Target, rat suppressor of cytokine signaling 3: MVTHSKFPAAGMSRPLDTSLRLKTFSSKSEYQLVVNAVRKLQESGFYWSAVTGGEANLLLSAEPAGTFLIRDSSDQRHFFTLSVETQSGTKNLRIQCEGGSFSLQSDPRSTQPVPRFDCVLKLVHHYMPPPGAPSFSLPPTEPSFEVQEQPPAQALPGGTPKRAYYIYSGGEKIPLVLSRPLSSNVATLQHLCRKTVNGHLDSYEKVTQLPGPIREFLDQYDAPL

Starting design, an 87-residue minibinder: QLSARLRNRLERNFRMQAANLAFFVAQGDEAAPIVADLLADMIEVFRAVGASPRMREQSRRTVRILRRAGREDLVRRFLRELRRAAQ

Here is the predicted structure of the unmutated complex.
Amino acid sequence: MVTHSKFPAAGMSRPLDTSLRLKTFSSKSEYQLVVNAVRKLQESGFYWSAVTGGEANLLLSAEPAGTFLIRDSSDQRHFFTLSVETQSGTKNLRIQCEGGSFSLQSDPRSTQPVPRFDCVLKLVHHYMPPPGAPSFSLPPTEPSFEVQEQPPAQALPGGTPKRAYYIYSGGEKIPLVLSRPLSSNVATLQHLCRKTVNGHLDSYEKVTQLPGPIREFLDQYDAPL
Amino acid sequence: QLSARLRNRLERNFRMQAANLAFFVAQGDEAAPIVADLLADMIEVFRAVGASPRMREQSRRTVRILRRAGREDLVRRFLRELRRAAQ
């Protein structure tokens, strides 16, 4: 019996019928990219690997718009699918894997470049609201009136504004917003700390001064979510 | 106890992983970690399904793939692990 260093030892607790095992790989680079993505997704708490599109729809239909998960794609041309609840129901977006990177399936008639990422977690983070979005906390005693008095968000001159993204489905244009993951796991304190540090890396310019085991732990999961 | 639907899917998974094995084992030592991963996954599927006639046929095909690549070392390891998985 051979175990992967990042997966549980043998036993029947891991799904054996994942659609990923029905895929072929065209290169070492593609294999490594996908295996690394699975390792990170398994720690994310929002990877629902063997869940079908129909099951994802049931899970997400009970959730607010913006709730999402990642699952294995059922078709042969894709490894992963992003399932997200919208005001118009659950939408299932295939994740393209080309040239050593991931991107969301896009409208082929669009001439806009599609953002590409070497990690599915970075892809998800890109489509989430910017930092400073309302955090989950005890209900506030007062809503922030400053947010309500601001004009609609507009890019400031000299900034790098995030583009608004849309899903074009059935002649309908639906905003693509990833608000929160659908997760069943309670994160460990270590993982919560890792997410916090990853969210403030610009504030920690001297990451290379961290002890080696801590740097290795951060490198194993390099996303704030 | 596996359902017939799940058993058939796992048998297909084994066959597809053997195709990946043939592709990577032909690439020599640079793919050795991937070859090891594929063999480990195939052994886990064999453990779950058991030594059905189809699984025995696919195991013989896997041995032929490894032999054609000149990898008698992997044939011996594969067969040893299959015997352990069958017990």
């Amino acid at each position: 019996m051979v175990t992967h260093s990042k997966f549980p030892a043998a036993g029947m607790s891991r799904p054996l019928d994942t659609s990923l095992r029905l895929k072929t790989f065209s290169s070492k680079s593609e294999y490594q990219l996908v295996v690394n993505a699975v390792r990170k997704l398994q720690e994310s708490g929002f990877y629902w690997s063997a869940v079908t599109g129909g099951e994802a729809n049931l899970l997400l239909s009970a959730e607010p718009a913006g709730t999402f998960l990642i699952r294995d794609s059922s078709d042969q041309r894709h490894f992963f699918t992003l399932s997200v609840e919208t005001q118009s129901g659950t939408k299932n977006l295939r994740i393209q894997c080309e040239g050593g990177s991931f991107s969301l399936q896009s409208d082929p008639r669009s001439t806009q470049p599609v953002p590409r990422f070497d990690c599915v977690l970075k892809l998800v983070h890109h489509y989430m609201p910017p930092p400073g979005a309302p955090s989950f906390s005890l209900p506030p005693t007062e809503p922030s009136f400053e947010v309500q008095e601001q004009p609609p968000a507009q890019a400031l001159p000299g900034g790098t504004p995030k583009r608004a993204y849309y899903i074009y489905s059935g002649g309908e244009k639906i905003p693509l917003v990833l608000s929160r993951p659908l997760s069943s796991n309670v994160a460990t304190l270590q993982h919560l700390c890792r997410k916090t540090v990853n969210g403030h890396l610009d504030s920690y310019e001297k990451v290379t001064q961290l002890p080696g085991p801590i740097r290795e732990f951060l490198d194993q999961y390099d996303a704030p979510l | 106890q596996l359902s017939a639907r799940l058993r058939n899917r796992l048998e297909r998974n084994f066959r597809m992983q053997a195709a990946n094995l043939a592709f990577f084992v032909a690439q020599g030592d640079e793919a050795a970690p991937i070859v090891a991963d594929l063999l480990a996954d195939m052994i886990e599927v064999f453990r779950a399904v058991g030594a059905s006639p189809r699984m025995r046929e696919q195991s013989r095909r896997t041995v032929r793939i490894l032999r054609r690549a000149g990898r008698e070392d992997l044939v011996r390891r594969f067969l040893r692990e299959l015997r352990r998985a069958a017990q």

The site runs from target L16 to Y31, through loops and helical segments. Binder helix 1 follows this stretch, while helix 2 meets target R21, K28 and Y31. All structures and binding effects here are computational estimates that experiments would have to confirm.

Each mutant is made from and compared with the reference, the best design so far. Target residues are marked as such; all others belong to the binder.

## Position 77

Problem: What does reversing a helix 4 charge with R77E do?

Solution: R77E is predicted to be tolerated, and the start remains the reference. Arginine has no stable partner, whereas glutamate lies against target S5, K6 and F7 and hydrogen-bonds to the target K6 backbone. The pose shifts, with no net benefit.

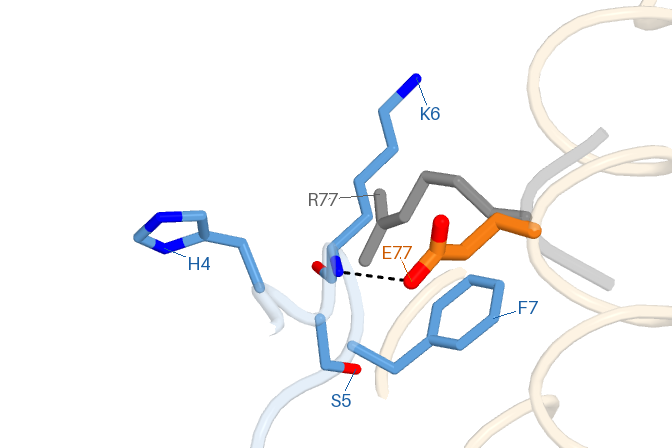
R77E beside target H4, S5, K6 and F7, with the old side chain gray, the new one orange and target residues blue. The close-ups each come from a single predicted structure, whose polar contacts are dashed; the discussion ignores those that don't recur across predictions.

## Positions 19 and 36

Problem: How does enlarging two alanines with A19I/A36L fare?

Solution: A19I/A36L is expected to reduce affinity and is dropped. Neither alanine engages the target consistently. I19 grazes target T24, and L36 rests on target F7 and P8. The added bulk may fit poorly, but neither edit can be singled out.

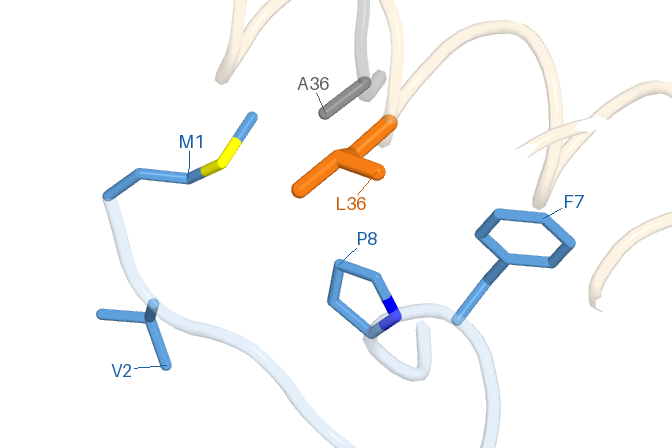
A36L with target M1, V2, F7 and P8.

## Positions 27 and 77

Problem: What happens when Q27E/R77E introduces two glutamates?

Solution: Q27E/R77E is predicted to diminish binding and is set aside. E77 gains contact with target K6 and F7, while position 27 in helix 1 stays unengaged. Since R77E alone is neutral, Q27E or the pairing seems responsible, though the contacts do not show why.

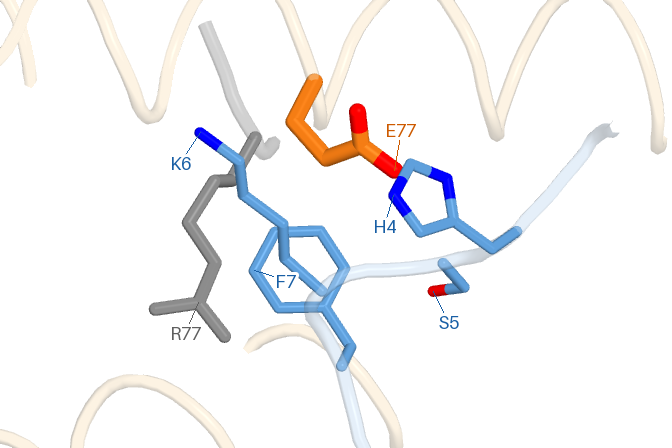
R77E near target H4, S5, K6 and F7.

## Position 30

Problem: Does shortening a loop acid with E30D matter?

Solution: E30D is expected to leave affinity about unchanged and is not kept. Glutamate only brushes target K28, while aspartate hydrogen-bonds to it through the binder backbone, an interaction that needs no particular side chain.

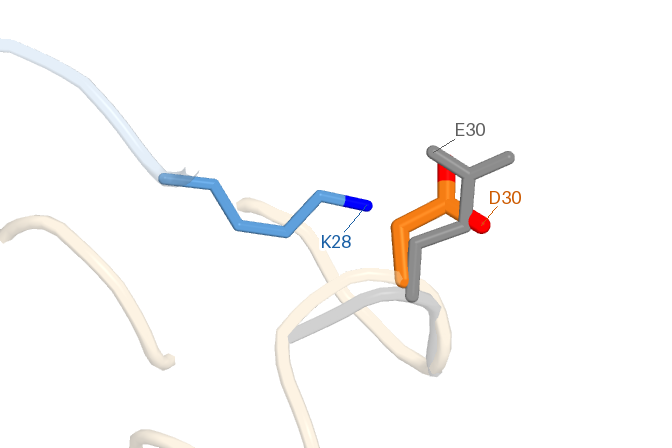
E30D and target K28, with the old binder overlaid on the new pose.

## Position 41

Problem: What follows when D41Y puts an aromatic ring in helix 2?

Solution: D41Y is predicted to boost binding and becomes the reference. A salt bridge to target R21 gives way to packing against target L16 and R21 and a hydrogen bond to the target L16 backbone. The pose shifts, and Q17 gains hydrogen bonds to target R21. In this background, these gains apparently outweigh the lost charge pair.

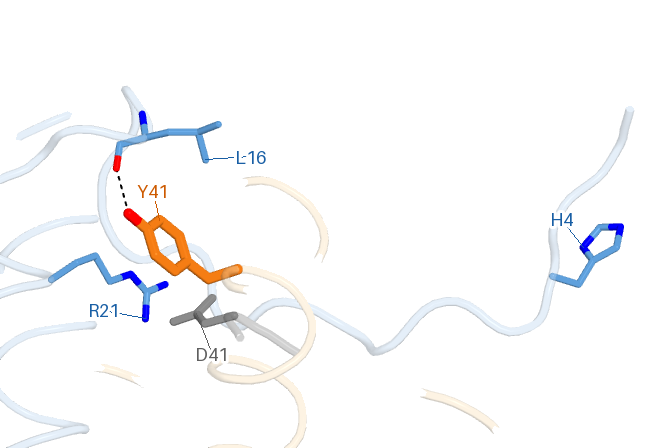
D41Y with target H4, L16 and R21.

## Position 30 alongside Y41

Problem: How does E30D behave with Y41 present?

Solution: E30D is again predicted to be tolerated, leaving the reference unchanged. Here glutamate packs against target K28 and forms a salt bridge with it. The backbone hydrogen bond that D30 makes to that lysine may compensate.

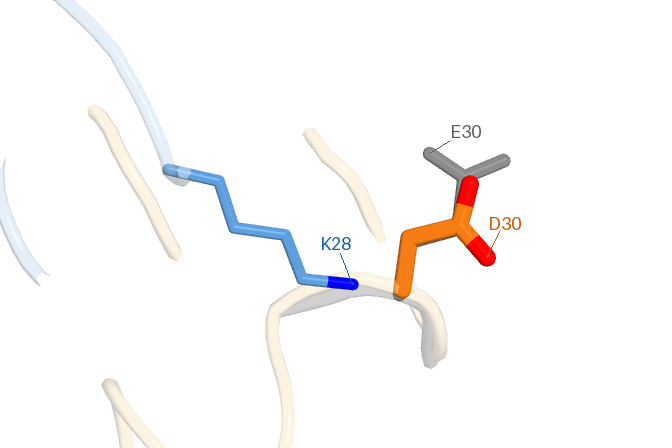
E30D beside target K28.

## Position 16

Problem: What is the effect of M16I in helix 1?

Solution: M16I is predicted to be damaging and is discarded. Both side chains rest on target L22, so that contact offers no explanation. Elsewhere, N13 loses its hold on target T18 and L22, which may contribute.

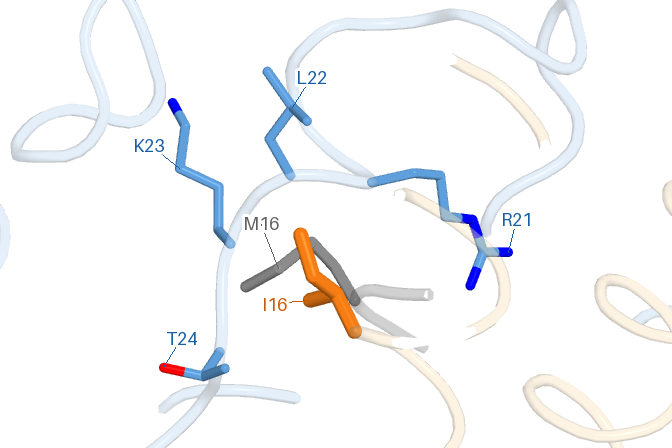
M16I with target R21, L22, K23 and T24.

## Position 78

Problem: What does replacing a helix 4 ring through F78M do?

Solution: F78M is expected to reduce affinity sharply and is not adopted. F78 only skims target F7, yet the mutant cannot be placed reliably on the target. The ring may support the binder's own fold, though the interface contacts cannot establish this.

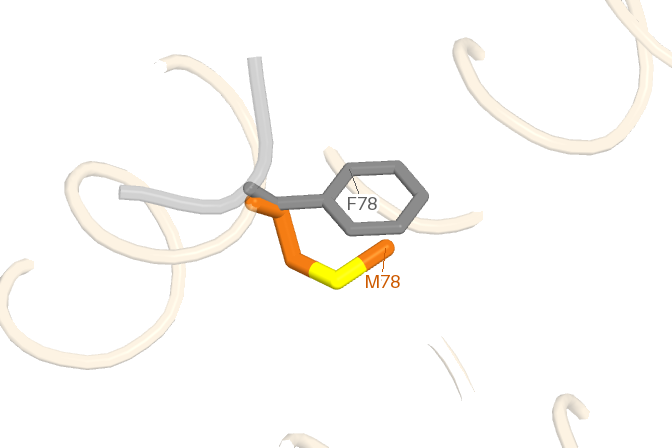
F78M, with the old binder overlaid on the new pose and no target residue near enough to draw.

## Positions 6 and 43

Problem: How do the flexible side chains of L6K/I43M fare?

Solution: L6K/I43M is predicted to be neutral, so the reference stands. Position 6 keeps target D17 and adds target H200, while methionine takes over isoleucine's contact with target F7. Retaining both original partners may explain the even result.

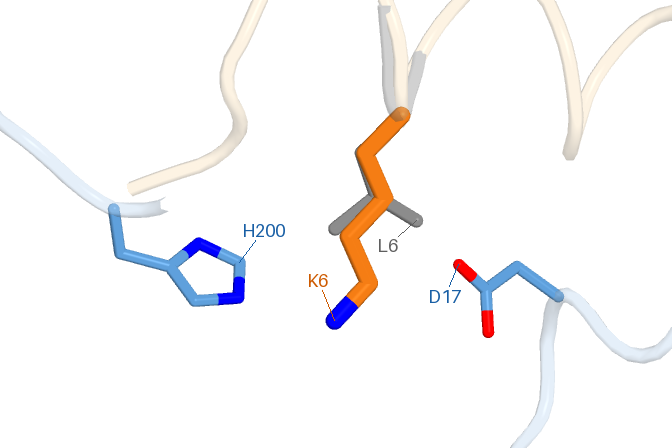
L6K with target D17 and H200, the old binder superposed on the new pose.

## Position 38

Problem: What does L38M change in helix 2?

Solution: L38M is predicted to be tolerated but is not retained. Leucine and methionine both lie against target Y31, suggesting that either hydrophobic chain can cover its ring.

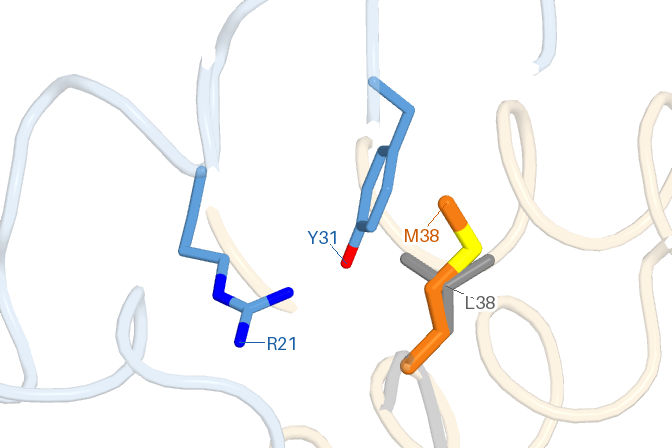
L38M with target R21 and Y31, the old binder overlaid on the new pose.

## Position 12

Problem: Does removing a helix 1 charge with R12I matter?

Solution: R12I is expected to have little effect on affinity, and the reference holds. Arginine leans on target L22, which isoleucine scarcely reaches, so this contact appears dispensable.

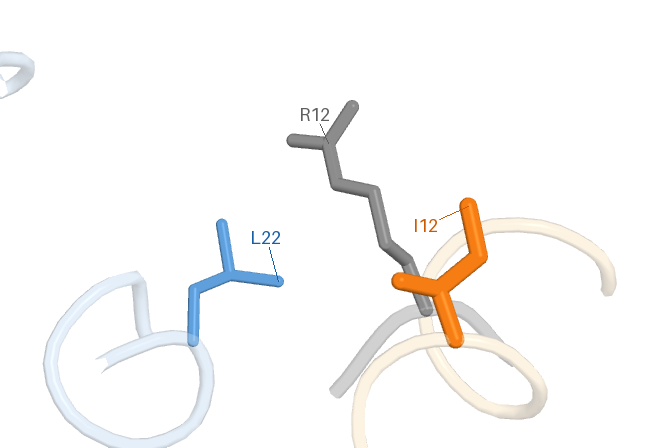
R12I beside target L22.

## Position 36

Problem: What happens with A36I in helix 2?

Solution: A36I is predicted to diminish binding and is dropped. Alanine sits against target P8; isoleucine meets target F7 instead, and N13 loses its hydrogen bonds to the target backbone. Together with the earlier mutant containing A36L, this suggests that a small residue fits best here.

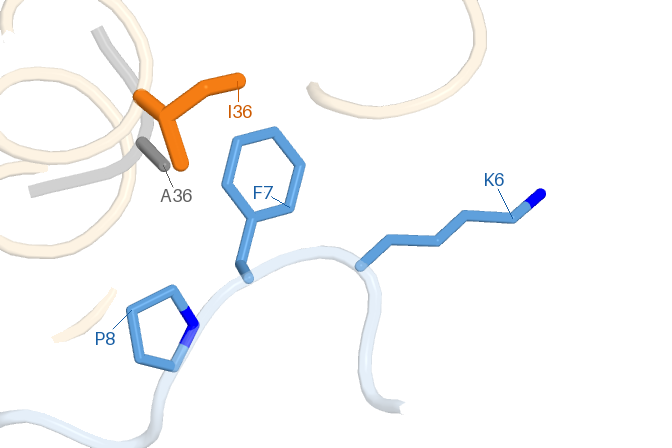
A36I with target K6, F7 and P8.

## Positions 13 and 77

Problem: How does the combination N13A/R77E fare?

Solution: N13A/R77E is predicted to be slightly advantageous, and both edits join Y41 in the reference. Alanine gives up asparagine's hydrogen bonds to the backbone of target L16 and T18, and its contact with target L22, but still touches target R21. Position 77 stays against target F7. A smaller residue at 13 may let helix 1 settle more comfortably, although this comparison cannot separate the edits.

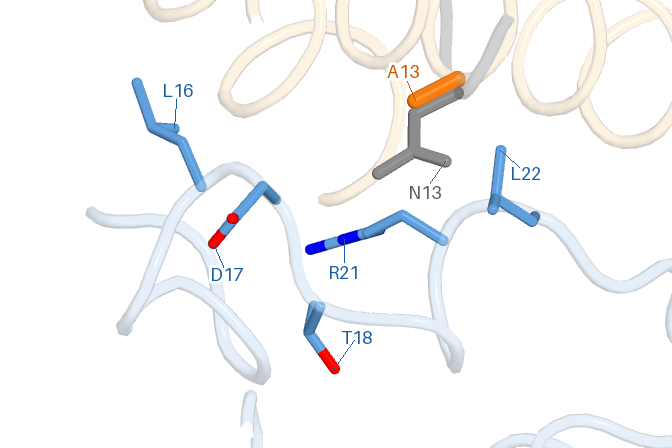
N13A among target L16, D17, T18, R21 and L22.

## Positions 27 and 33

Problem: What do the added acids of Q27E/P33D do?

Solution: Q27E/P33D is predicted to be tolerated, without replacing the reference. Position 27 still has no lasting partner. Unlike proline, D33 hydrogen-bonds to target Q32, but this may merely replace a bond to water.

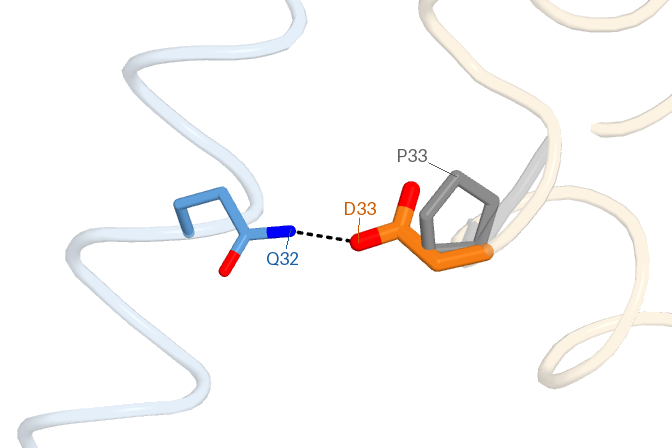
P33D beside target Q32.

## Position 41 alongside A13 and E77

Problem: What happens when Y41D restores the original aspartate?

Solution: Y41D is expected to enhance affinity slightly and gives the new reference. Tyrosine's contacts with target L16 disappear, but aspartate forms salt bridges with target R14 and R21, and A48 now meets target L16. In the starting design, D41 pairs only with target R21, so the preferred residue seems to depend on the surrounding sequence.

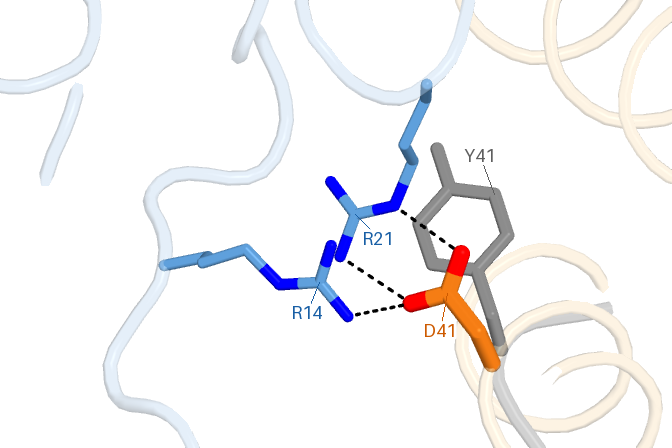
Y41D with target R14 and R21, the old binder superposed on the new pose.

## Alanine at position 77

Problem: What does trimming the glutamate with E77A do?

Solution: E77A is predicted to leave binding much the same, and E77 stays. Alanine loses the hydrogen bond to the target K6 backbone but still touches target F7, implying that the bond is not essential.

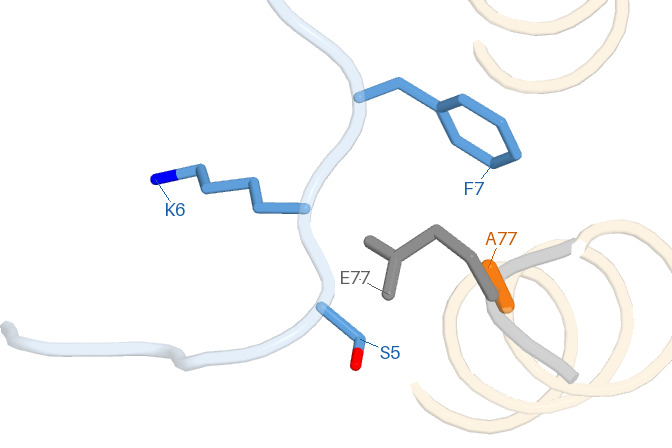
E77A with target S5, K6 and F7.

## Positions 30 and 38

Problem: What follows from shortening two side chains with E30D/L38A?

Solution: E30D/L38A is predicted to be severely damaging and is discarded. D30 preserves the packing and salt bridge with target K28, whereas A38 loses leucine's contact with target Y31. Because E30D and L38M are each tolerated in earlier backgrounds, lost hydrophobic bulk at 38 is the likelier cause.

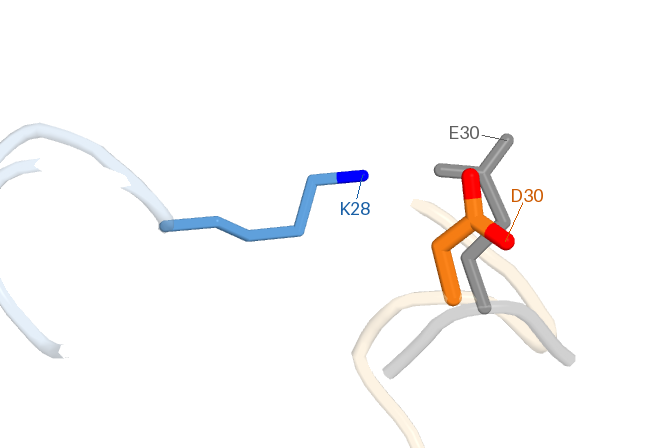
E30D near target K28, with the old binder overlaid on the new pose.

## Threonine at position 16

Problem: How does the smaller, polar side chain of M16T fare?

Solution: M16T is expected to leave affinity similar and is not carried forward. Threonine keeps methionine's contact with target L22 and adds target K23. It branches near the backbone just as isoleucine does, so branching alone cannot explain the M16I result.

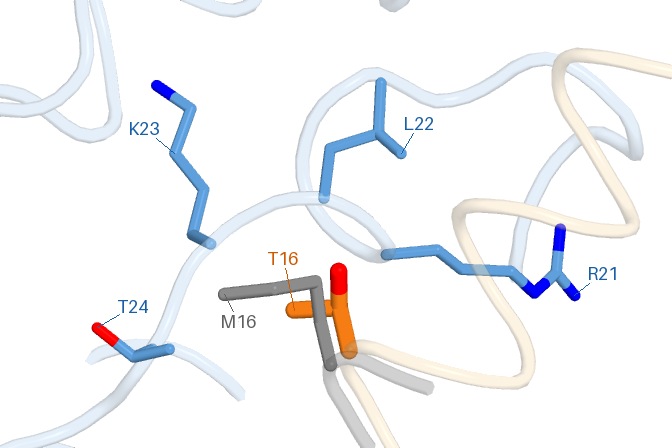
M16T with target R21, L22, K23 and T24.

## Position 23

Problem: What does removing a helix 1 ring with F23T do?

Solution: F23T is predicted to diminish binding slightly, so F23 stays. Phenylalanine lies across target S26 and S27, while threonine only grazes target F25. The broad ring probably covers this loop better.

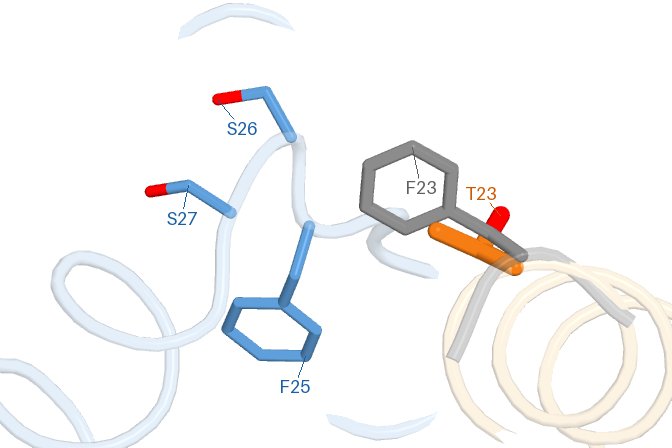
F23T with target F25, S26 and S27.

## What this target wants

The best design overall: QLSARLRNRLERAFRMQAANLAFFVAQGDEAAPIVADLLADMIEVFRAVGASPRMREQSRRTVRILRRAGREDLVREFLRELRRAAQ

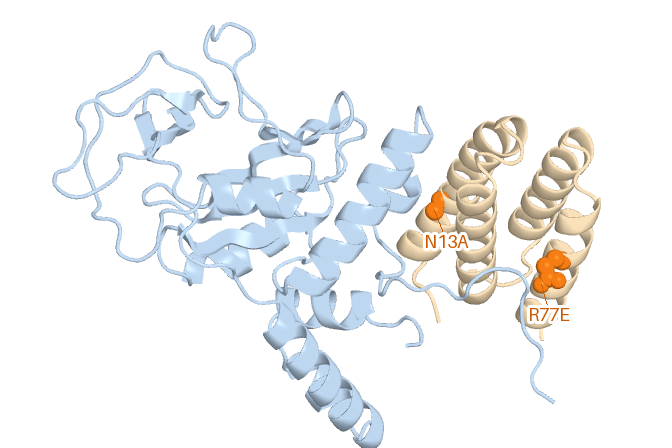
The whole final complex, with the target pale blue, the binder pale orange and the side chains changed by N13A/R77E as orange spheres.

This design differs from the start only by N13A/R77E, yet is predicted to bind far better. Since R77E alone is neutral and E77A is tolerated, N13A seems the main contributor, although it is never tried by itself on the starting design.

The predictions favor a helix 1 that follows the target chain, with a small A13 against target R21 and an aromatic F23 over target S26 and S27. N20 hydrogen-bonds to the backbone of target K23 and F25, and F24 and I34 pack around target K28 and Y31, though no mutant tests these three positions.

On helix 2, they favor a small residue at 36 and a substantial hydrophobic one, leucine or methionine, at 38 against target Y31. With A13 and E77 present, aspartate at 41, paired with target R14 and R21, has a slight edge over tyrosine. L39, I43, L74 and E77 gather around target F7, and either acid serves at 30 near target K28.

The predictions argue against bulk at 36, isoleucine at 16 and threonine at 23, and most strongly against methionine in place of F78 and, by inference, alanine at 38. Extra hydrogen bonds alone do not reliably improve predicted binding.